Interviewer: What is the target, and where does the antibody meet it?

Designer: It is a cytochrome c domain-containing protein from Pseudomonadota. The site combines a helical stretch, the loop that follows it and parts of nearby loops.

Interviewer: The target sequence is: MKIFAVSRMAGMLLLGAAGACWAGEPDSQLLEKGKVLFTTEAVPACAICHALKDAGAVGEIGPDLDELKPDAERIKKVLHEGMGAMPSFADTLDEEAMDAIAAYVVHATGGGQ

The starting antibody Fv, with heavy (HC) and light (LC) variable domains, is: VH: QVQLVQSGAEVKKPGASVKVSCKASGYIFTLEAMHWVRQAPGQGLEWMGYISIRFDAPKYNEKFRGKATMTSDTSASTAYMELSSLRSDDTAVYYCARFGDGSFYFGYWGQGTTVTVSS VL: DIVMTQSPSTLSASVGDRVTITCKASQDIDDDLAWYQQKPGKAPKLLISDADTLESGVPSRFSGSGSGTEFTLTISSLQPDDFATYFCQQADRGPYTFGQGTKLEIK

Structure prediction before any mutation:
């Protein structure tokens, strides 16, 4: 397993949007999609196995995501490949869905640090 | 002490099926996937796929889709791999393997099951 | 699929020699590479993970290096127990693939 580097957040900060757009990250639709996938629409739902405070998830089977604080690259690798008890989602989630889940979890945990 | 103990050697004729077992101990069986890796005589290793035990959900290397069927019995802490429509080029040693803790690398291996397919 | 190519296929060496085995990936796999040792009739044994991380219980004479597409396994002073076949394996993305193996023989 490789050591994950800090995400490319600096590139997104160059979008030139007014400061108001940066303050809330204007991609709220992506984060909302990620949260819905995390809590209900992924099969199995991520919240069943993982704890994540922002989602109200109290799962104990997988790692507590608030403690793990994974970066987007690690999240997507595990979604694609599976690991331990966690199955692969490659047959049921497209790249946009995986991007949404990763963005949501990183946002909710402060991951990638 | 993680152990993976496989069923014994099998000799089969072309067209038959074989089911290899892998009994796990020393960890909580449902919290890890079981992978299968084959090694043909004098050849390298080929990853065949895995089964998520908790969700009873196999993921196959496309090369082996339709050839291999991966299942498990949680009450017996045992994973299985069935090979169907055997051909002579299915002759190999078949290993079950598990990732090491928090790892994407095979830290634990069964002893291997030799399957020989001959007329 | 990512093709893993090892060189050499067979290596003859004497006890005390320093030996190096090379593994080349057909695509960038970052450092997601393992090295395994296999003796006749036995399952593979994991030696090195993440290109350069020595597994617990593996002698310090073994080391790994590389990233991207080129990787090496080095044994600094060959011991009798080290005569075996060595495989690299990428773990970057499925299907996971192995090199064809390097047989290390006594000279």
């Amino acid at each position: 397993m490789k050591i994950f580097a800090v995400s490319r957040m600096a590139g997104m900060l160059l979008l030139g949007a007014a400061g108001a757009c940066w303050a809330g990250e204007p991609d709220s639709q992506l984060l909302e999609k990620g949260k819905v996938l995390f809590t209900t629409e992924a099969v199995p739902a991520c919240a069943i196995c993982h704890a994540l405070k922002d989602a109200g998830a109290v799962g104990e089977i997988g790692p507590d995501l608030d403690e793990l604080k994974p970066d987007a690259e690690r999240i997507k690798k595990v979604l694609h490949e599976g690991m331990g008890a966690m199955p692969s989602f490659a047959d049921t989630l497209d790249e946009e869905a995986m991007d949404a889940i990763a963005a949501y979890v990183v946002h909710a945990t402060g991951g990638g640090q | 002490q993680v152990q993976l103990v496989q069923s014994g050697a099998e000799v089969k004729k072309p067209g038959a099926s074989v089911k290899v077992s892998c009994k796990a101990s020393g960890y909580i069986f449902t919290l890890e996937a079981m992978h299968w890796v084959r090694q043909a005589p004098g050849q390298g290793l080929e990853w065949m796929g895995y089964i998520s035990i908790r969700f009873d959900a196999p993921k196959y290397n496309e090369k082996f889709r339709g050839k291999a069927t991966m299942t498990s019995d949680t009450s017996a802490s045992t994973a299985y791999m069935e090979l169907s429509s055997l051909r002579s080029d299915d002759t190999a040693v078949y290993y079950c393997a598990r990732f090491g803790d928090g790892s994407f690398y095979f830290g634990y291996w069964g002893q291997g099951t030799t399957v020989t397919v001959s007329s | 699929d990512i093709v893993m190519t090892q060189s050499p296929s067979t290596l003859s060496a004497s006890v005390g020699d320093r030996v190096t085995i090379t593994c080349k990936a057909s695509q960038d796999i970052d450092d997601d590479l393992a090295w395994y040792q296999q003796k006749p009739g036995k399952a593979p044994k994991l030696l090195i993970s993440d290109a350069d991380t020595l597994e617990s219980g593996v002698p310090s004479r073994f080391s790994g290096s590389g990233s991207g597409t080129e990787f090496t396994l080095t044994i600094s002073s060959l011991q009798p127990d080290d005569f075996a076949t060595y495989f690299c394996q990428q773990a970057d993305r499925g299907p996971y693939t192995f090199g064809q193996g390097t047989k290390l023989e006594i000279k």

How should I read the comparisons?

Designer: All structures and effects come from computation, with nothing measured experimentally. Each variant is compared with the working design, the best so far. Binder residues carry HC or LC, and all others belong to the target. Numbering is sequential along each chain rather than following an antibody scheme.

Interviewer: HC F55 rests against target P44 and P87. What does HC F55->Y do?

Designer: The variant is predicted to bind far more weakly, and no reliable pose emerges. Tyrosine adds only a hydroxyl, so one inference is that this nonpolar spot by the prolines has little room for a polar group at the ring's tip.

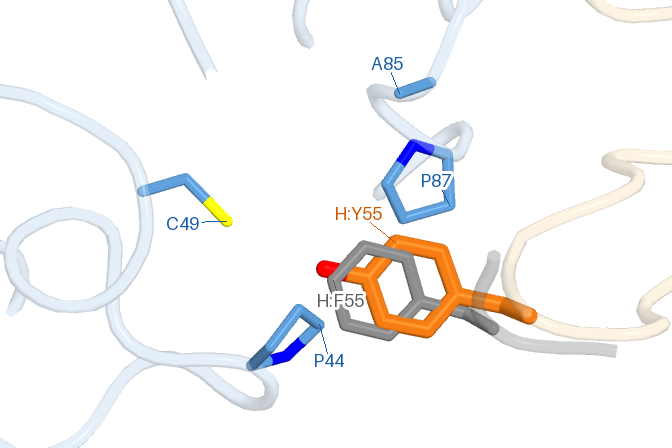
HC F55->Y is shown with target P44, C49, A85 and P87, the old side chain in gray, the new in orange and target residues in blue. Only one of the repeated predictions is pictured each time, with dashes for its possible hydrogen bonds; the description keeps to bonds found in a majority of the models.

Interviewer: What about LC D30->S together with LC G94->S? The aspartate lies near the like-charged target E73, and the glycine's backbone hydrogen-bonds to E81.

Designer: Predicted affinity rises, and both mutations enter the working design. LC S30 has no stable target contact, while LC S94 keeps the backbone bond and adds a side-chain hydrogen bond to E81. Elsewhere, HC F104 gains packing against E81 and HC K59 loses its contact with S88. Less repulsion and the added bond could each help, but the pair cannot be separated here.

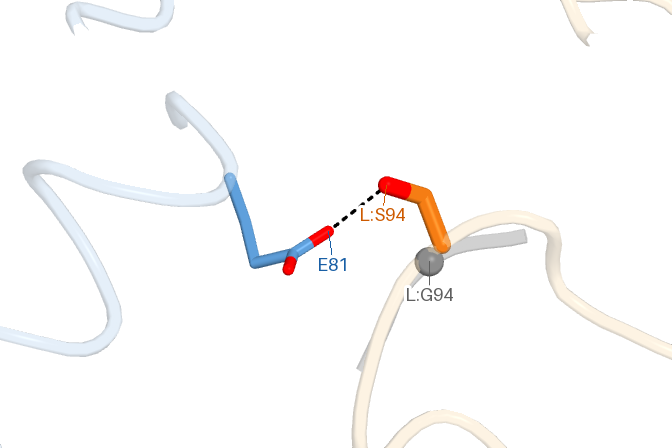
LC G94->S is shown beside target E81.

Interviewer: HC Y50 hydrogen-bonds to the target backbone at E81 and S88. How does HC Y50->N fare?

Designer: Predicted binding is about the same, so tyrosine stays. Asparagine only grazes E81, but HC S52 picks up packing against P87, and LC Y96 against E81. Those gains may offset the lost bonds.

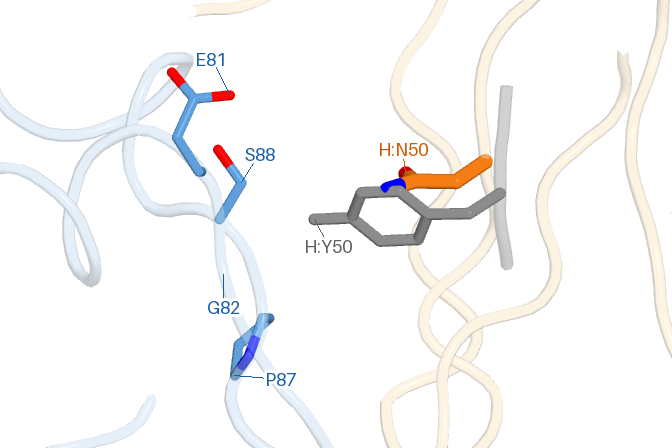
HC Y50->N is shown with target E81, G82, P87 and S88.

Interviewer: And HC F55->M, replacing the ring that lies against target P44 and P87?

Designer: That is computed to be roughly neutral and is not carried forward. Methionine contacts the same prolines, probably because its flexible, nonpolar chain can follow the surface the ring covers.

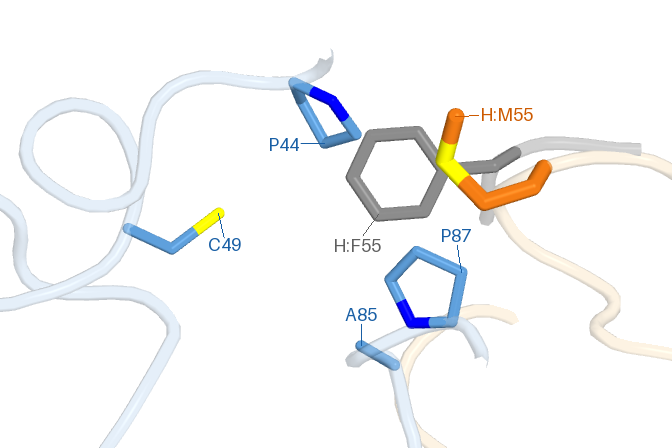
HC F55->M appears with target P44, C49, A85 and P87.

Interviewer: LC Y96 hydrogen-bonds to target E81. What happens with LC Y96->H?

Designer: Predicted affinity falls steeply, and the complex cannot be modelled with confidence. Histidine can form hydrogen bonds too, but its smaller ring may fail to reach E81 or fill the space beside it.

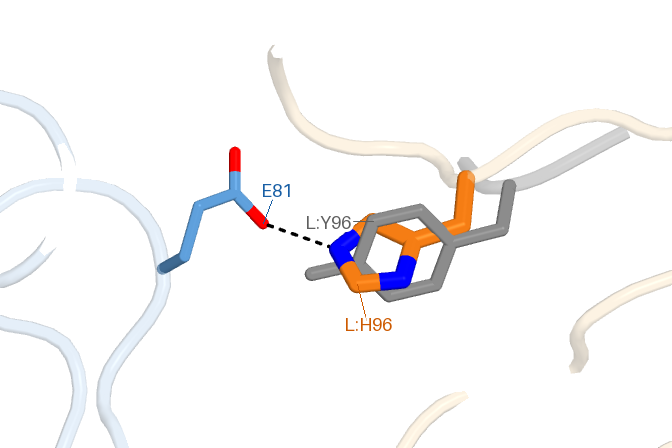
LC Y96->H is shown near target E81.

Interviewer: HC F104, in the third HC binding loop, lies against target K77, V78, E81 and M83. What does HC F104->R give?

Designer: It is predicted to bind much worse, with no dependable pose. Valine, methionine and the carbon stems of lysine and glutamate offer a largely nonpolar surface. Arginine probably suits it poorly, and would bring a positive charge close to K77.

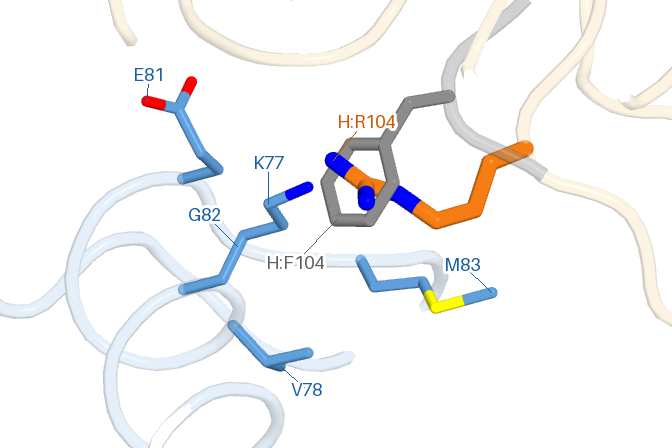
HC F104->R is shown with target K77, V78, E81, G82 and M83.

Interviewer: Suppose HC E32->K is paired with HC F104->D. The glutamate just brushes target G84 and A85, while the phenylalanine covers K77, V78, E81 and M83.

Designer: The pair is computed to be strongly unfavorable, and its placement is uncertain. Trading a broad ring for a short, charged side chain plausibly costs packing, though the lysine may also contribute.

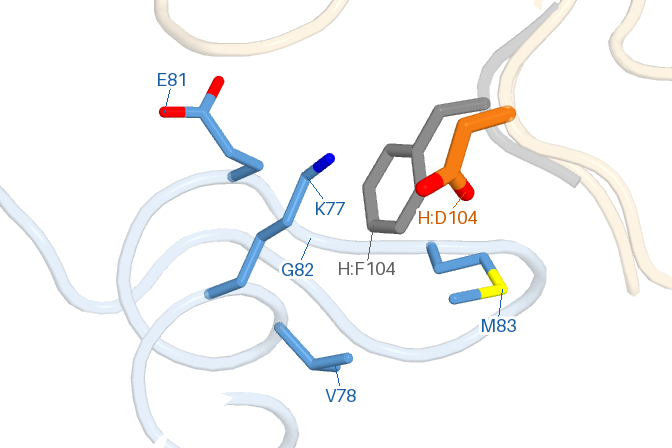
HC F104->D is shown with target K77, V78, E81, G82 and M83, the variant overlaid on the earlier design's pose.

Interviewer: Back at the contact with target P44 and P87, what about HC F55->L?

Designer: Predicted binding is far weaker, leaving no trustworthy contacts to inspect. Since methionine is tolerated, being nonpolar is apparently not enough. Branched leucine may lack the reach or shape to lie along the prolines.

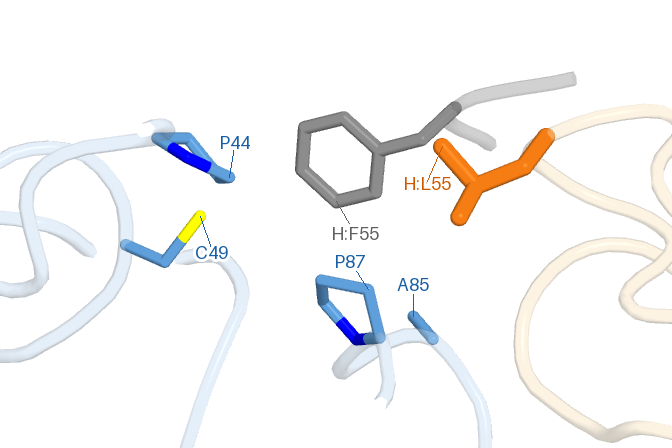
HC F55->L is drawn with target P44, C49, A85 and P87.

Interviewer: How does HC F104->Y do on the target patch of K77, V78, E81 and M83?

Designer: Predicted affinity hardly changes, so phenylalanine remains. Tyrosine packs against K77, E81 and M83 and hydrogen-bonds to the backbone of G82, but the V78 contact drops out. The retained ring seems to do the work, with no net benefit from the hydroxyl.

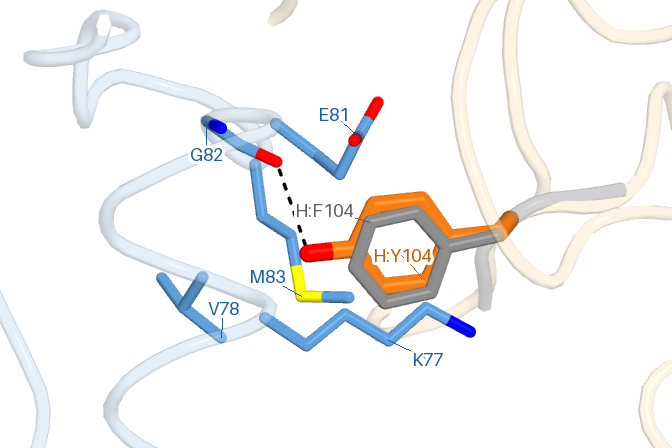
HC F104->Y appears with target K77, V78, E81, G82 and M83.

Interviewer: What follows from LC Y96->L, where the tyrosine hydrogen-bonds to target E81?

Designer: This variant is predicted to bind much more weakly and has no convincing pose. Taken with histidine, it suggests that the position needs a large aromatic side chain.

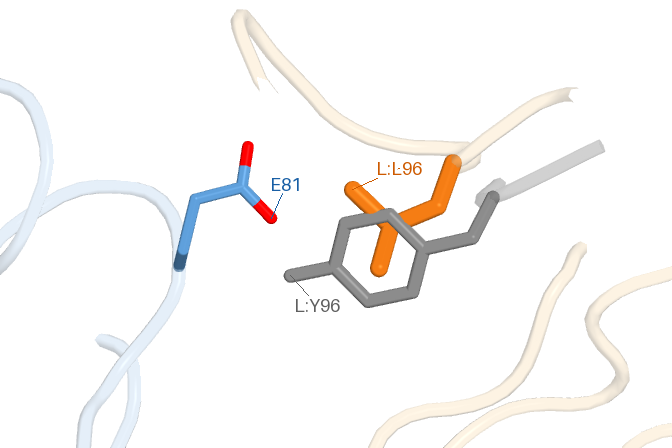
LC Y96->L is drawn beside target E81.

Interviewer: And HC F104->L, changing the residue that contacts target K77, V78, E81 and M83?

Designer: Predicted affinity falls sharply, and the binding arrangement is unresolved. Leucine is nonpolar, but probably too short and branched to span the patch as a flat ring does.

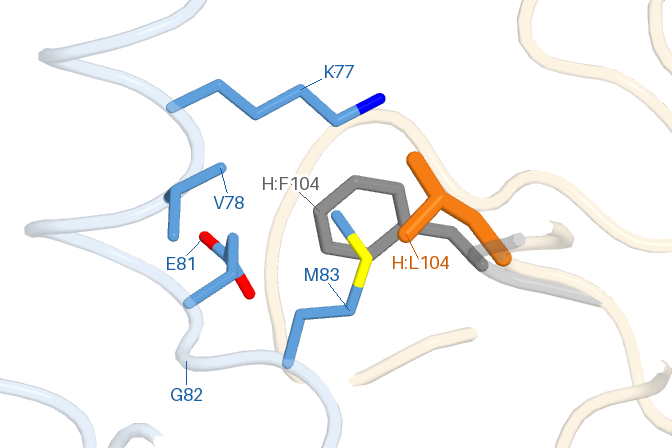
HC F104->L is shown with target K77, V78, E81, G82 and M83, the variant superimposed on the earlier design's pose.

Interviewer: What does LC Y96->W do, in place of the tyrosine bonded to target E81?

Designer: It is predicted to bind more tightly and joins the working design. The pose shifts, and tryptophan packs against E81 instead of hydrogen-bonding to it. Broad aromatic contact therefore seems to matter more here than that bond, which also fits the results for the smaller histidine and leucine.

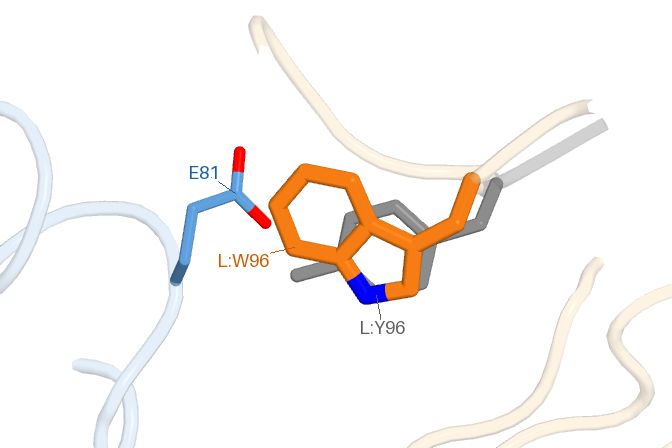
LC Y96->W is shown next to target E81.

Interviewer: HC F104 now rests on target K77, E81 and M83. How does HC F104->M compare?

Designer: It is predicted to bind worse, so the ring stays. Methionine reaches the same residues, although the pose moves. The contacts alone don't explain the loss, but a flexible chain may cover this surface less well than a rigid ring.

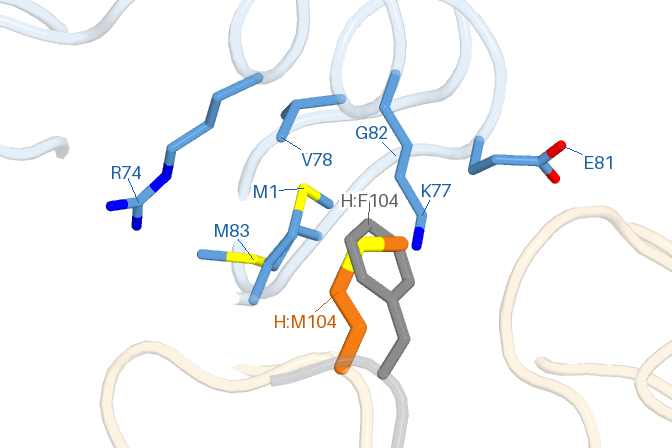
HC F104->M is shown with target residues including R74, K77, V78, E81 and M83.

Interviewer: HC E32 makes only glancing contact with target G84 and A85. What about HC E32->H?

Designer: Computed binding is essentially unchanged, and glutamate is kept. Histidine skims the same residues, suggesting that neither side chain contributes much to the interface.

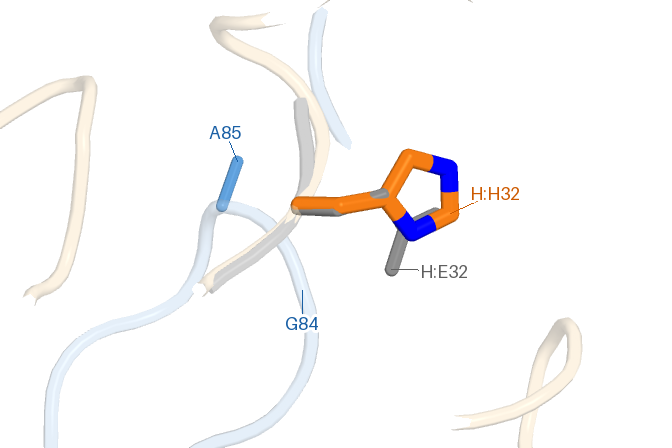
HC E32->H appears beside target G84 and A85.

Interviewer: In the working design, HC S52 only brushes target A85. What happens with HC S52->N?

Designer: The mutation is computed to be favorable and is carried forward. Asparagine hydrogen-bonds to the backbone of A85 and M86 and packs against P87. Its amide extends farther than serine's hydroxyl, which probably lets it meet the exposed backbone groups of this target loop.

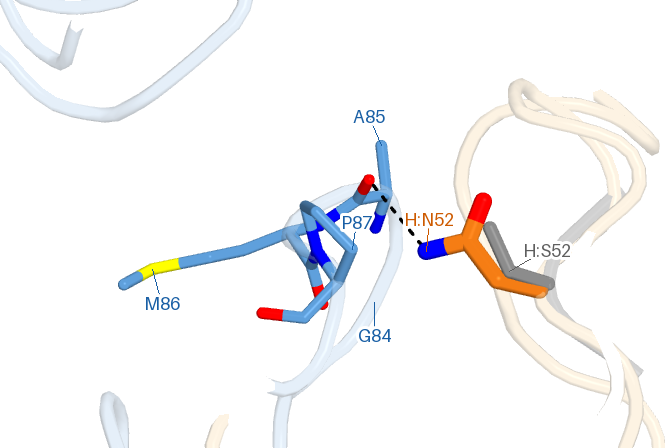
HC S52->N is shown with target G84, A85, M86 and P87.

Interviewer: HC T30 has marginal contact with target A85. What does HC T30->M change?

Designer: Predicted affinity stays about level, so threonine remains. Methionine also scarcely reaches A85, and HC R54 loses its packing against I61. The position seems too peripheral for the extra nonpolar bulk to help.

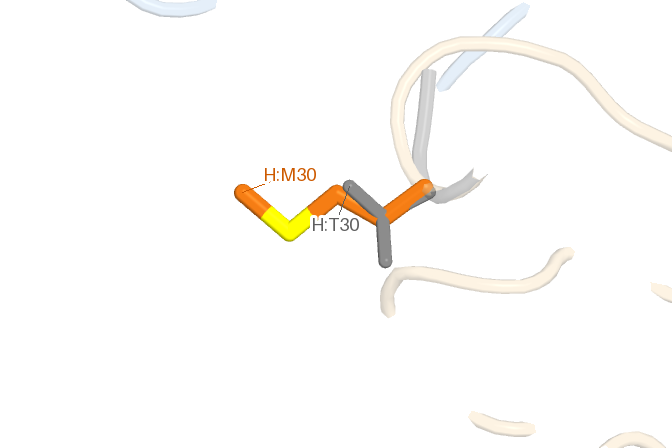
HC T30->M is shown, with no target residue near enough to be drawn.

Interviewer: LC D32 forms a salt bridge with target K77. How does LC D32->Q fare?

Designer: It is predicted to bind about as well, and aspartate stays. Glutamine hydrogen-bonds to K77, so a neutral polar partner can apparently stand in for the charged one.

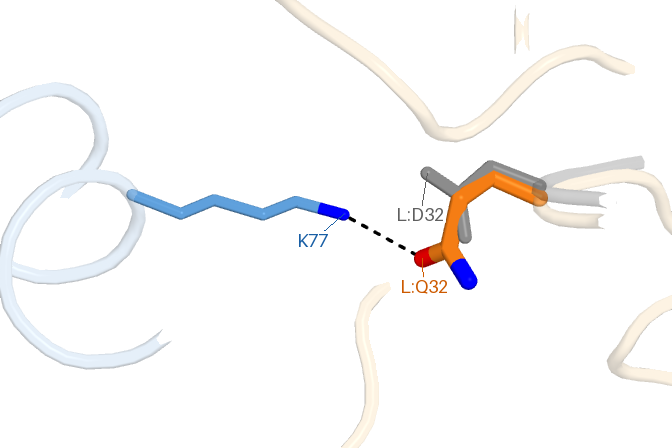
LC D32->Q is drawn with target K77.

Interviewer: Which design comes out best overall?

Designer: The one carrying HC S52->N, LC D30->S, LC G94->S and LC Y96->W. It is predicted to bind far better than the start, and its interface is modelled with confidence. Its sequence is: VH: QVQLVQSGAEVKKPGASVKVSCKASGYIFTLEAMHWVRQAPGQGLEWMGYINIRFDAPKYNEKFRGKATMTSDTSASTAYMELSSLRSDDTAVYYCARFGDGSFYFGYWGQGTTVTVSS VL: DIVMTQSPSTLSASVGDRVTITCKASQDISDDLAWYQQKPGKAPKLLISDADTLESGVPSRFSGSGSGTEFTLTISSLQPDDFATYFCQQADRSPWTFGQGTKLEIK

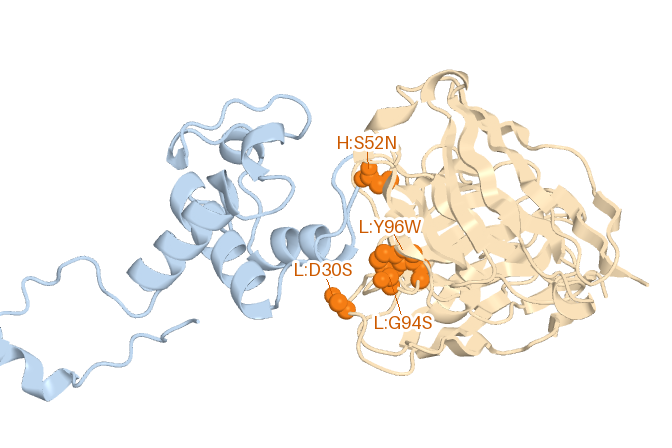
The whole final complex is shown with the target in pale blue, the binder in pale orange and side chains that differ from the start as orange spheres.

Interviewer: So what does this target want from a binder?

Designer: Along the target helix, the predictions favor large aromatic side chains: phenylalanine or tyrosine at HC 104 over K77, E81 and the adjoining M83, and tryptophan at LC 96 against E81. Polar partners surround them. E81 hydrogen-bonds to LC S94 and forms a salt bridge with HC K59, while K77 accepts aspartate or glutamine at LC 32. The serines at LC 30 and LC 94 are supported only as a pair.

Along the target loop, the predictions favor hydrogen bonds to the backbone, supplied by asparagine at HC 52 and by the main chain of HC L31 and HC A33. The prolines P44 and P87 suit phenylalanine or methionine at HC 55. The single mutations at HC 30, HC 32 and HC 50 make little computed difference.

The predictions argue against tyrosine or leucine at HC 55, histidine or leucine at LC 96, and arginine, leucine, methionine and probably aspartate at HC 104. At these positions, size and shape appear to matter as much as nonpolar character.